Q: What are the two proteins here?
The target, a type 12 methyltransferase from Desulfurococcus: MEQECGEKTREIIEETAGFFRNIGRYRSTGWRNKWILKAARGRVLDLGAGPGFYLWDLKAYGRVDNVVLLDLIYDAEWFKPELDEETIIVKGDMLSPPFKASSFDTVLMLASLHHIPYRECRLLVLRNVAKLLRSGGILVLTVWSPLEFKMPLEKRGDGFMLSSRDGKRFYYFYTLDELLKDVGEAGFTILERRYFIENPGKPSLTRNILVVAEKQATFQG
The starting binder, a small helical protein: SELEELKSLLEKAIENTKKLGDETGDRPSALRIIMPLGAARMIVELFMEDPEDPKLDEVLEVIKEIIALAEKGASSEEIAAAFKKIIRIRKR

This is the structural model for those sequences.
């Protein structure tokens, strides 16, 4: 499964990573979501972290002990360890995360799962999160769920490539029900589910889904 | 209000820093400044929702320091050091 997903998704993920390597990271420093800060505690993994958009927020708020950032893209020029010696930065793939099982109290997966093509591969990511969490650990998950689109959509894989001057990036657009089903199948109990508007000036374009879920101690379908 | 003014100043500082990064081509340095400024803006927004936080005045003085540093073109190291004062205040 891990190798199969790596092979199936390679081109789409590399193209999407290329987009975010350019100025995509730069542009996502805008609106923030307070619900993330309320849920995060203990040892936190930010999975698909980009340049660590919530790093300073997490360190200033909540009951966070330390933060580990994982992203497929790591560039020392974007992160300098001397600015924050307590934060661990790992270049890695959420399809095959390089961490020991049961190592985290909280996993954040913010605006990242929707970039993984194919349901079986998204389920693999969610199951990886369950394995990385300690007993009673928390997943905080967001995905983009717009009500309208203002840019061209090109079908690719099981989703779409969105184009801009900075390149193309892949999205799988979850419905709320579908996301809850996948999170539940991966071994989580849903604690919170809601829509939120990231930019109130653009409500139809910036609607997102938030899910907060707890790792099941034992699970039977 | 003072919180709205501070939010507006932080937003302006973020935008000016993005512009400088684009003009010089040094976007990594700009981002390292923008991220703590964005976190400071979030703090102001949270205080707008809970203005009776007992640490508000002390945190706002550091936010004013951060804004002044950003307006003077301070380094990311200087802004990070100032932001760490907020972390210490809030963990007390």
């Amino acid at each position: 499964m891990e190798q199969e997903c790596g092979e199936k998704t390679r081109e789409i993920i590399e193209e999407t990573a290329g987009f975010f390597r350019n100025i995509g990271r730069y542009r996502s420093t805008g609106w923030r979501n307070k619900w993330i800060l309320k849920a995060a505690r203990g040892r936190v993994l930010d999975l698909g972290a980009g340049p660590g958009f919530y790093l300073w927020d997490l360190k200033a708020y909540g009951r966070v002990d330390n933060v580990v950032l994982l992203d497929l893209i790591y560039d020392a020029e974007w992160f300098k360890p001397e600015l924050d010696e307590e934060t661990i930065i790992v270049k890695g793939d959420m399809l095959s995360p390089p961490f020991k099982a049961s190592s985290f109290d909280t996993v954040l997966m913010l605006a990242s799962l929707h970039h993984i093509p194919y349901r079986e591969c998204r389920l693999l990511v969610l199951r990886n999160v369950a394995k990385l969490l300690r007993s009673g650990g928390i997943l905080v998950l967001t995905v983009w769920s717009p009500l309208e689109f203002k840019m061209p959509l090109e079908k690719r894989g099981d989703g779409f490539m969105l184009s801009s001057r900075d390149g193309k990036r892949f999205y799988y657009f979850y419905t709320l029900d579908e996301l809850l089903k996948d999170v539940g199948e991966a071994g989580f109990t849903i604690l919170e589910r809601r829509y939120f508007i990231e930019n109130p000036g653009k409500p139809s374009l910036t609607r997102n889904i938030l899910v907060v879920a707890e790792k099941q101690a034992t699970f039977q379908g | 209000s003072e919180l709205e003014e501070l939010k507006s100043l932080l937003e302006k500082a973020i935008e000016n820093t993005k512009k400088l990064g684009d003009e010089t081509g040094d976007r990594p340095s700009a981002l390292r400044i923008i991220m703590p400024l964005g976190a400071a803006r979030m703090i102001v927004e949270l205080f707008m929702e809970d203005p009776e936080d007992p640490k508000l005045d002390e945190v706002l003085e550091v936010i004013k320091e951060i804004i002044a540093l950003a307006e003077k073109g301070a380094s990311s190291e200087e802004i990070a050091a100032a932001f760490k004062k907020i972390i210490r205040i809030r963990k007390r």

A: Structures and outcomes alike come from a prediction model, and no experiment has checked them. Each candidate is compared with the reference, meaning the best design so far.

Q: What does the site on the target look like?

A: It mixes aromatic and charged residues. Tyr26, Trp31, Phe53, Trp56, Tyr61 and Trp78 offer broad greasy surfaces. Around them sit basic Arg32, Lys34, Lys38, Lys59 and Lys80, and acidic Asp57, Glu77 and Glu82. In the starting model, the binder's helix 2 supplies most of the contacts and helix 4 flanks it, over Trp56, Ala60 and Tyr61.

Q: Start with Leu31→Ile. Leu31 is on the binder's helix 2, against the target's Tyr26, Pro51 and Trp78. What does the substitution do?

A: Predicted binding is about level, so the reference stays as it was. Ile31 keeps all three contacts and adds Phe53. The two side chains are similar in size and greasiness, which probably explains the small effect.

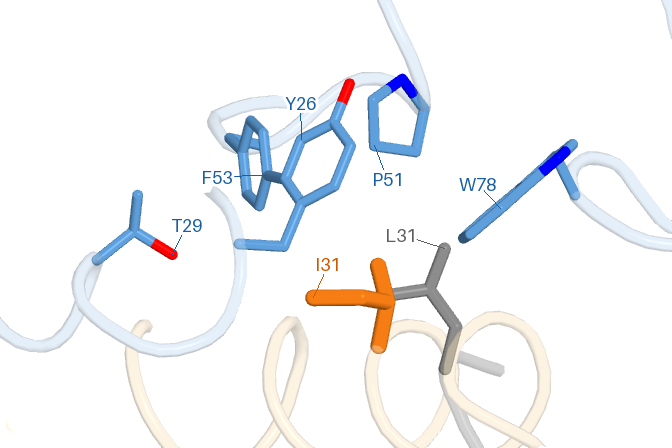
Leu31→Ile beside the target's Tyr26, Pro51, Phe53 and Trp78, with the old side chain gray, the new one orange and the target blue. These views use one predicted model apiece and draw its polar contacts as dashes; the text counts only contacts that most of the models share.

Q: On helix 4, Arg90 hydrogen-bonds to the backbone of the target's Ala60 and packs against Tyr61. What about Arg90→Ile?

A: The candidate performs on a par with the reference in silico, and the reference is kept. Ile90 gives up the hydrogen bond and rests on Ala60 instead. Greasy contact may make up for the lost polar one.

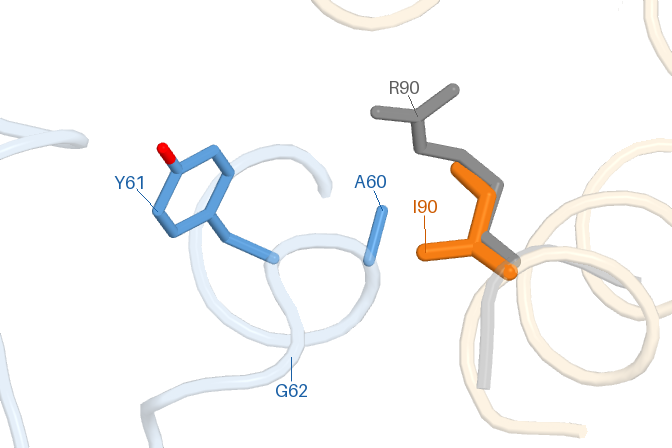
Arg90→Ile near the target's Ala60, Tyr61 and Gly62.

Q: Back at position 31, Leu31→Arg puts a positive charge where leucine meets Tyr26, Pro51 and Trp78. How does it fare?

A: It neither strengthens nor weakens predicted binding to any clear degree, and Leu31 stays. Arg31 still packs on Tyr26 and Pro51 but leaves Trp78. Nearby, the binder's Arg32 gains a salt bridge with the target's Glu77, which may offset the loss.

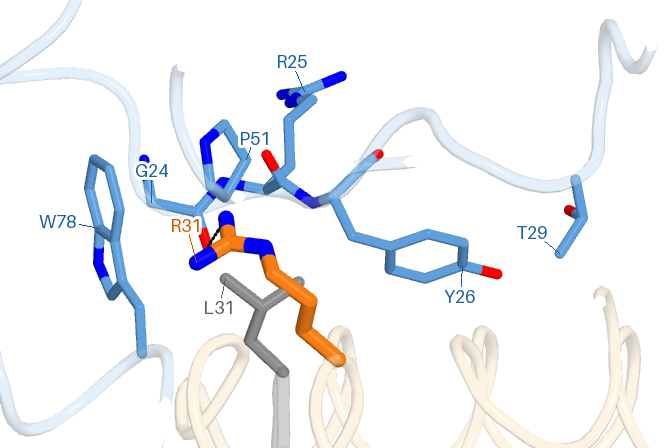
Leu31→Arg with the target's Arg25, Tyr26, Pro51 and Trp78.

Q: Arg27, at the start of helix 2, lies against the target's Ile23, Tyr26 and Trp78. What follows from Arg27→Leu?

A: Little changes in the predicted ranking, and the reference keeps Arg27. Leu27 holds on to Ile23 and Tyr26 but not Trp78. The charge seems to matter little here, as arginine makes only packing contacts.

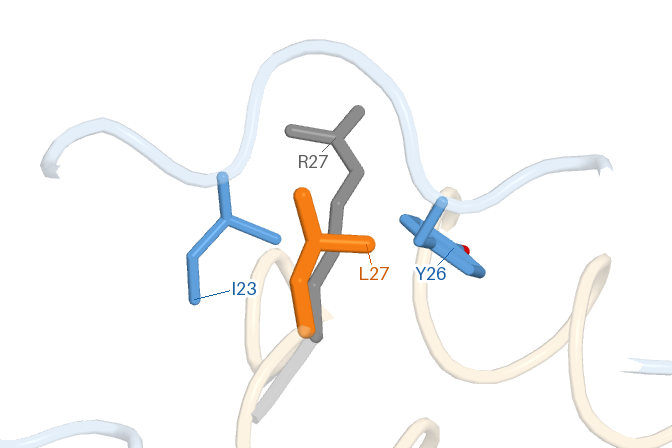
Arg27→Leu and the target's Ile23 and Tyr26.

Q: Arg90→Lys keeps the positive charge at the helix 4 position that bonds to Ala60's backbone and packs on Tyr61. Is that enough?

A: The prediction is again roughly even, with the reference unchanged. Lys90 only grazes Ala60 and Tyr61. Since isoleucine also came out level, this position probably contributes little in the starting design.

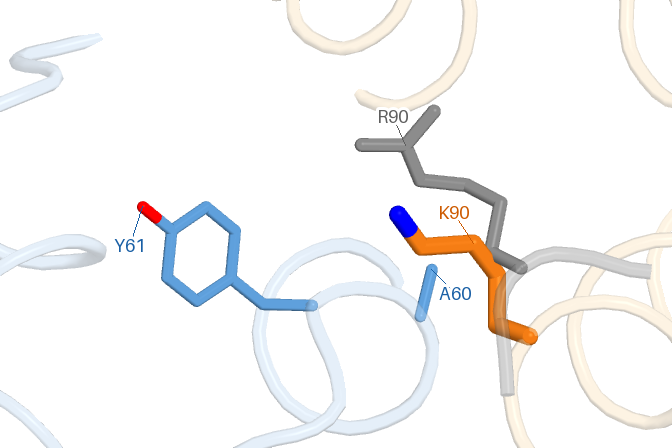
Arg90→Lys by the target's Ala60 and Tyr61.

Q: The next candidate joins two helix 4 substitutions, Ser76→Ile and Phe83→Asp. Ser76 has no steady contact with the target, while Phe83 packs on Trp56 and Ala60. What happens?

A: The pair is predicted to diminish binding severely, and neither is kept. The model no longer places the binder with confidence, so new contacts cannot be read. Swapping a greasy ring for a charged side chain against Trp56 is a likely cause, though the two substitutions were not separated.

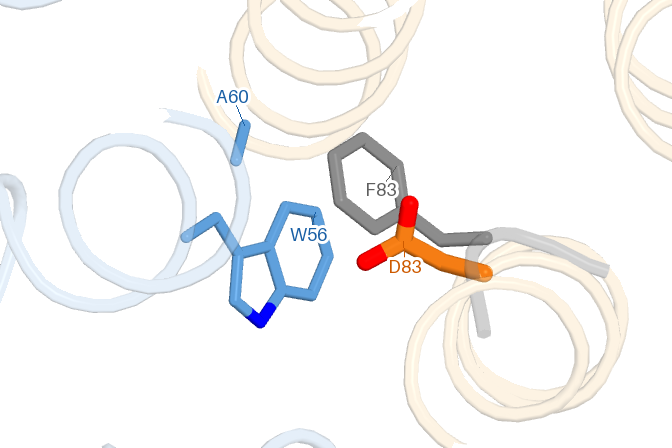
Phe83→Asp facing the target's Trp56 and Ala60.

Q: Ala39, midway along helix 2, sits against the target's Trp56 and Asp57. What does Ala39→Gln do?

A: It is predicted to destabilize the complex badly, so Ala39 remains. Here too the binder's placement becomes uncertain, leaving no reliable contacts to compare. Glutamine is longer and polar, and there may be no room for it beside Trp56.

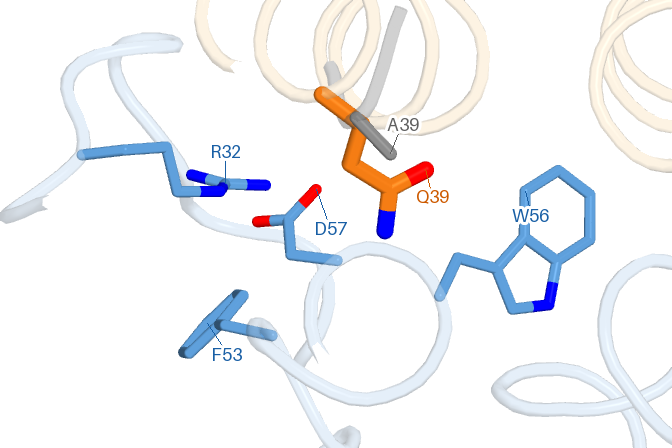
Ala39→Gln around the target's Phe53, Trp56 and Asp57.

Q: Asp22, near the end of helix 1, only brushes the target's Tyr26. Does Asp22→Asn, which removes its charge, matter?

A: Barely, by this prediction: the candidate ranks alongside the reference, which stands. Asn22 brushes Tyr26 just as lightly. With so little contact, the charge probably has little to act on.

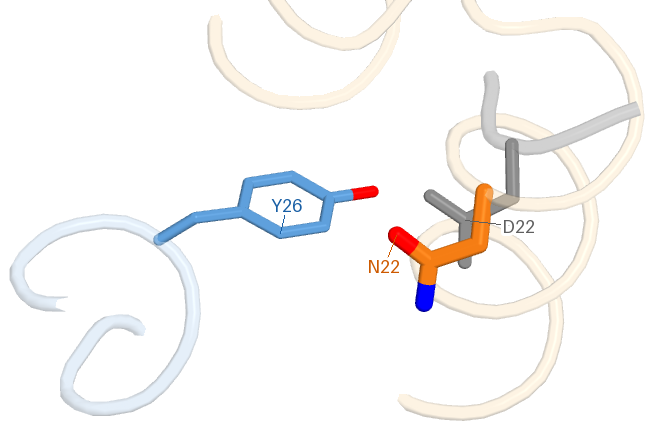
Asp22→Asn and the target's Tyr26.

Q: Pro36 on helix 2 packs on the target's Trp56. What of Pro36→Leu?

A: It is predicted to strengthen binding, and Leu36 joins the reference. The side chain still packs on Trp56, and the binder's Glu77 gains a salt bridge with the target's Lys80. Leucine's larger greasy side chain may cover the tryptophan better.

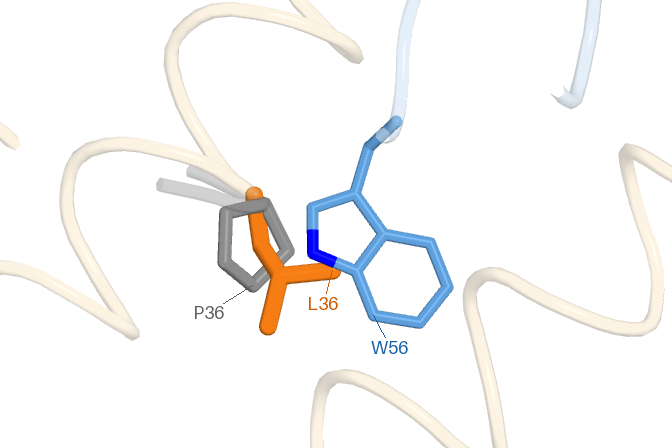
Pro36→Leu over the target's Trp56.

Q: With Leu36 in place, a candidate combines Met35→Lys on helix 2 with Gly73→Asn in a loop. Met35 packs on the target's Pro51, Gly52 and Phe53, and its backbone hydrogen-bonds to Arg32. Gly73 has no steady contact. What is the result?

A: The pair outperforms the reference in silico, and both substitutions are carried forward. Lys35 keeps the backbone bond and the Phe53 packing. Its side chain adds hydrogen bonds to the backbones of Pro51 and Trp78 and a salt bridge with the target's Glu82. Opposite charges meeting is a plausible reason, but Asn73, which still touches nothing steadily, was not tested apart.

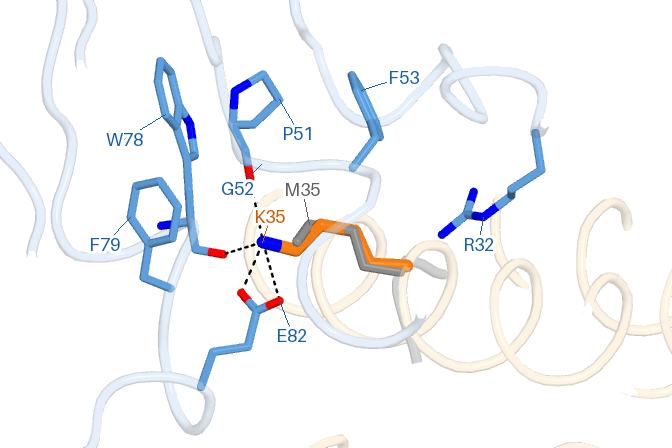
Met35→Lys among the target's Arg32, Pro51, Phe53, Trp78 and Glu82.

Q: Next come Leu46→Glu on helix 2 and Ala80→Lys on helix 4. Leu46 packs on the target's Tyr61, and Ala80 on Trp56 and Pro81. Does the pair help?

A: It is predicted to weaken binding, and both originals stay. Glu46 still packs on Tyr61 and hydrogen-bonds to it, while Lys80 stays on Trp56 and bonds to Pro81's backbone. Elsewhere, however, the binder's Arg32 loses its salt bridge with Glu77, and Lys35 its bond to Trp78's backbone. Those losses may outweigh the gains; which substitution is behind them is unclear.

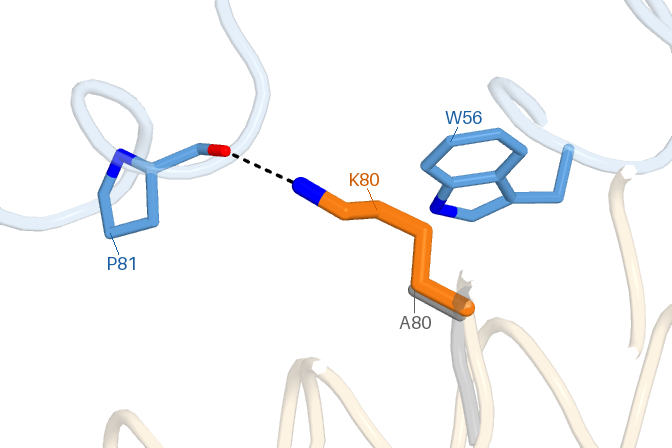
Ala80→Lys beside the target's Trp56 and Pro81.

Q: In the current reference, Leu31 packs on the target's Tyr26, Pro51, Phe53 and Trp78. How does Leu31→Lys compare?

A: It underperforms in silico, and Leu31 is retained. Lys31 hydrogen-bonds to the backbones of Arg25 and Tyr26 and keeps Trp78, but leaves Pro51 and Phe53. The new polar bonds perhaps do not repay that lost greasy contact. Arginine came out level here, but in the starting design, so the two are not directly comparable.

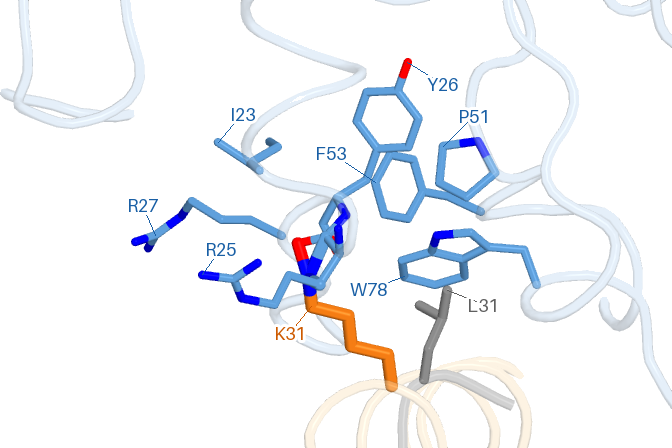
Leu31→Lys near the target's Arg25, Tyr26, Pro51, Phe53 and Trp78.

Q: Phe83→Leu, made alone, keeps a greasy side chain where phenylalanine meets the target's Trp56 and Ala60. Is greasiness enough?

A: Seemingly not: the candidate is predicted to bind less well, and Phe83 stays. Leu83 packs on Trp56 but no longer on Ala60. The smaller side chain, without an aromatic ring, probably covers less of the surface.

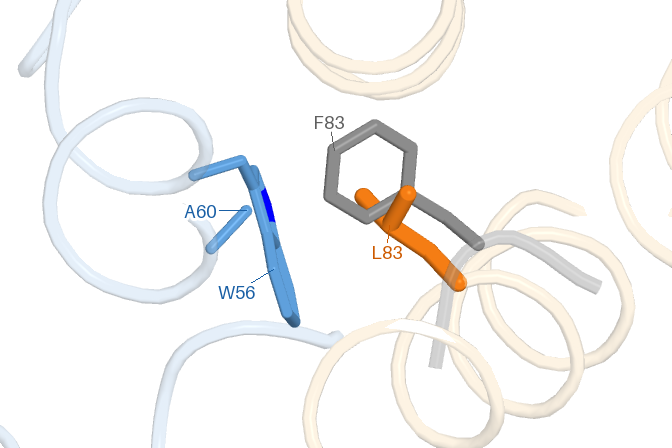
Phe83→Leu against the target's Trp56 and Ala60.

Q: Now Leu31→Ala comes with Ile87→Phe. Leu31 spans Tyr26, Pro51, Phe53 and Trp78 on the target, and Ile87, on helix 4, packs on Trp56, Lys59 and Ala60. What is predicted?

A: Binding is predicted to drop, and the reference is unaltered. Ala31 reaches only Tyr26 and Ser28, while Phe87 keeps all of Ile87's contacts. The shortened side chain at 31 is the likelier cause, though the pair leaves that unproven.

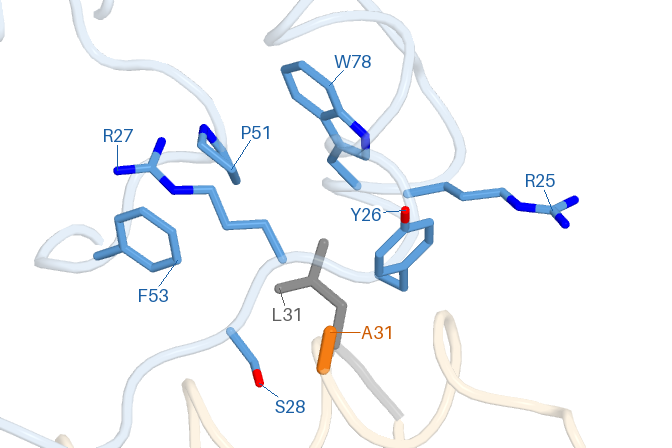
Leu31→Ala and the target's Tyr26, Ser28, Pro51, Phe53 and Trp78.

Q: Ile34→Val and Leu36→Gly both trim helix 2. Ile34 packs on the target's Tyr26, Leu36 on Trp56. What comes of it?

A: The two together are predicted to destabilize the complex, and neither is adopted. Val34 just grazes Thr29 and Arg32, and Gly36 hardly meets Trp56. Lost greasy contact is a reasonable explanation, with the shares of the two substitutions unknown.

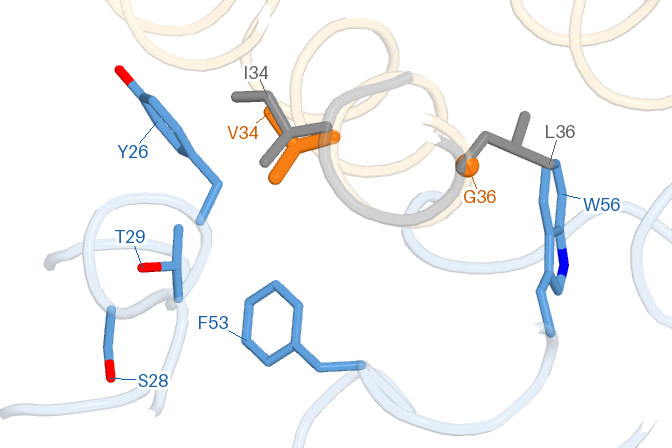
Ile34→Val and Leu36→Gly near the target's Tyr26, Thr29 and Trp56.

Q: Ile43, further along helix 2, makes only a faint contact with the target's Ala60. What does Ile43→Gln change?

A: It is predicted to boost binding, so Gln43 enters the reference. Gln43 touches Ala60 no more firmly. The gains lie elsewhere: the binder's Glu11 packs on Trp31, and its Lys91 hydrogen-bonds to the backbones of Tyr61 and Val64, although Leu46 loses Tyr61. The contacts at position 43 itself do not explain the improvement.

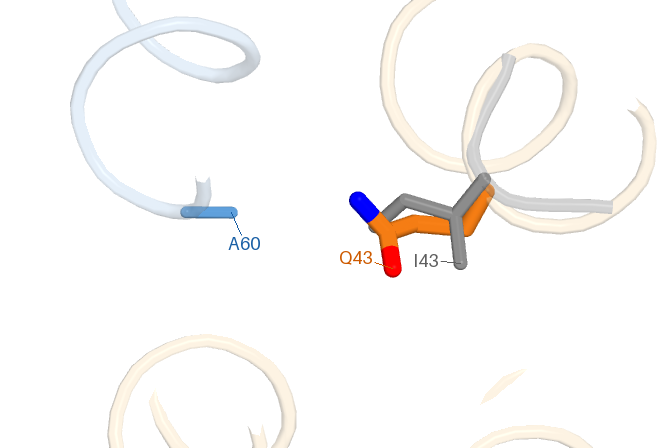
Ile43→Gln and the target's Ala60.

Q: Arg41 on helix 2 packs on the target's Trp31. Does Arg41→Lys, with the same charge, do as well?

A: Nearly enough: predicted binding is much the same, and Arg41 stays in the reference. Lys41 merely skims Gly30, and Glu11 also loses Trp31. These contacts probably add little.

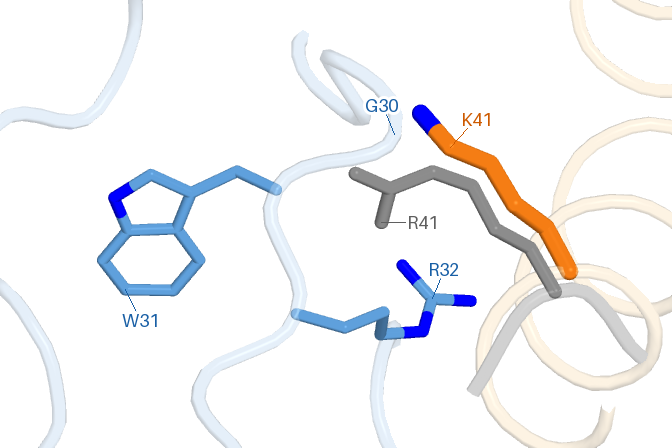
Arg41→Lys with the target's Gly30, Trp31 and Arg32.

Q: The next candidate pairs Lys35→Leu with Phe83→Trp. Lys35 has its salt bridge with Glu82 and bonds to the backbones of Pro51 and Trp78; Phe83 packs on Trp56 and Ala60. How does it rank?

A: It falls below the reference in predicted binding, and both originals remain. Leu35 packs on Pro51 and Phe53 but loses the salt bridge and the side-chain hydrogen bonds. Trp83 keeps both of phenylalanine's contacts. Losing the charge at 35 is the likelier culprit, but the pair cannot settle it.

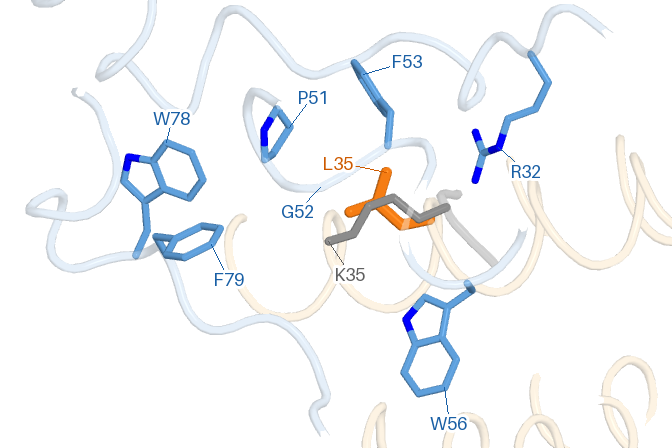
Lys35→Leu by the target's Arg32, Pro51, Phe53, Trp78 and Phe79.

Q: Which design stands best after all of these?

A: The reference carrying Pro36→Leu, Met35→Lys, Gly73→Asn and Ile43→Gln. It is predicted to bind far better than the starting design, with a confidently modelled interface.
The final binder: SELEELKSLLEKAIENTKKLGDETGDRPSALRIIKLLGAARMQVELFMEDPEDPKLDEVLEVIKEIIALAEKNASSEEIAAAFKKIIRIRKR

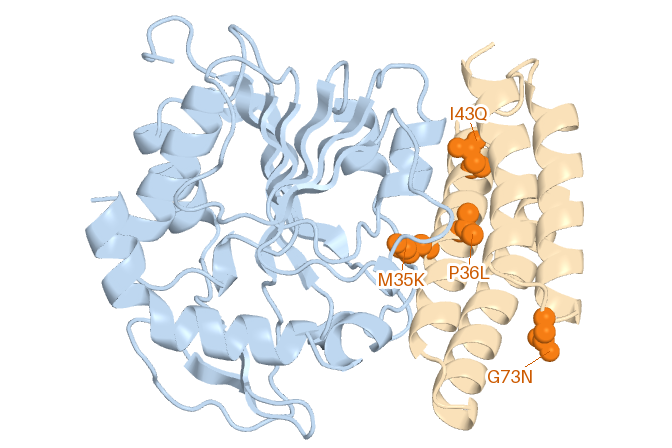
The whole final complex, with the target pale blue, the binder pale orange and the substituted side chains as orange spheres.

Q: What, then, does this target want from a binder?

A: The predictions favor a greasy core on helix 2, with well-placed charges around it. Position 31 suits leucine, or the similar isoleucine, across Tyr26, Pro51, Phe53 and Trp78; lysine is disfavored, and alanine looks poor, though it was tested only in a pair. Position 36 favors leucine over proline on Trp56, and position 39 calls for something small, since glutamine there is predicted to be very damaging. On helix 4, phenylalanine at 83 is favored over leucine against Trp56 and Ala60. Aspartate there looks risky and tryptophan remains unsettled, as each came with another substitution.

Lysine at 35 appears to suit Glu82 and the nearby backbones, although every test of it was paired. In the final model, the binder's Arg32 also meets Glu77, and its Glu49 meets Lys34 and Lys38; neither was varied, so their importance is only inferred. Glutamine at 43 is favored for reasons its own contacts do not show. Positions 22, 27, 41 and 90 tolerate the changes tried. The main things to avoid are bulk at 39 and giving up greasy contact at 31 or 83 for a polar bond or a smaller side chain.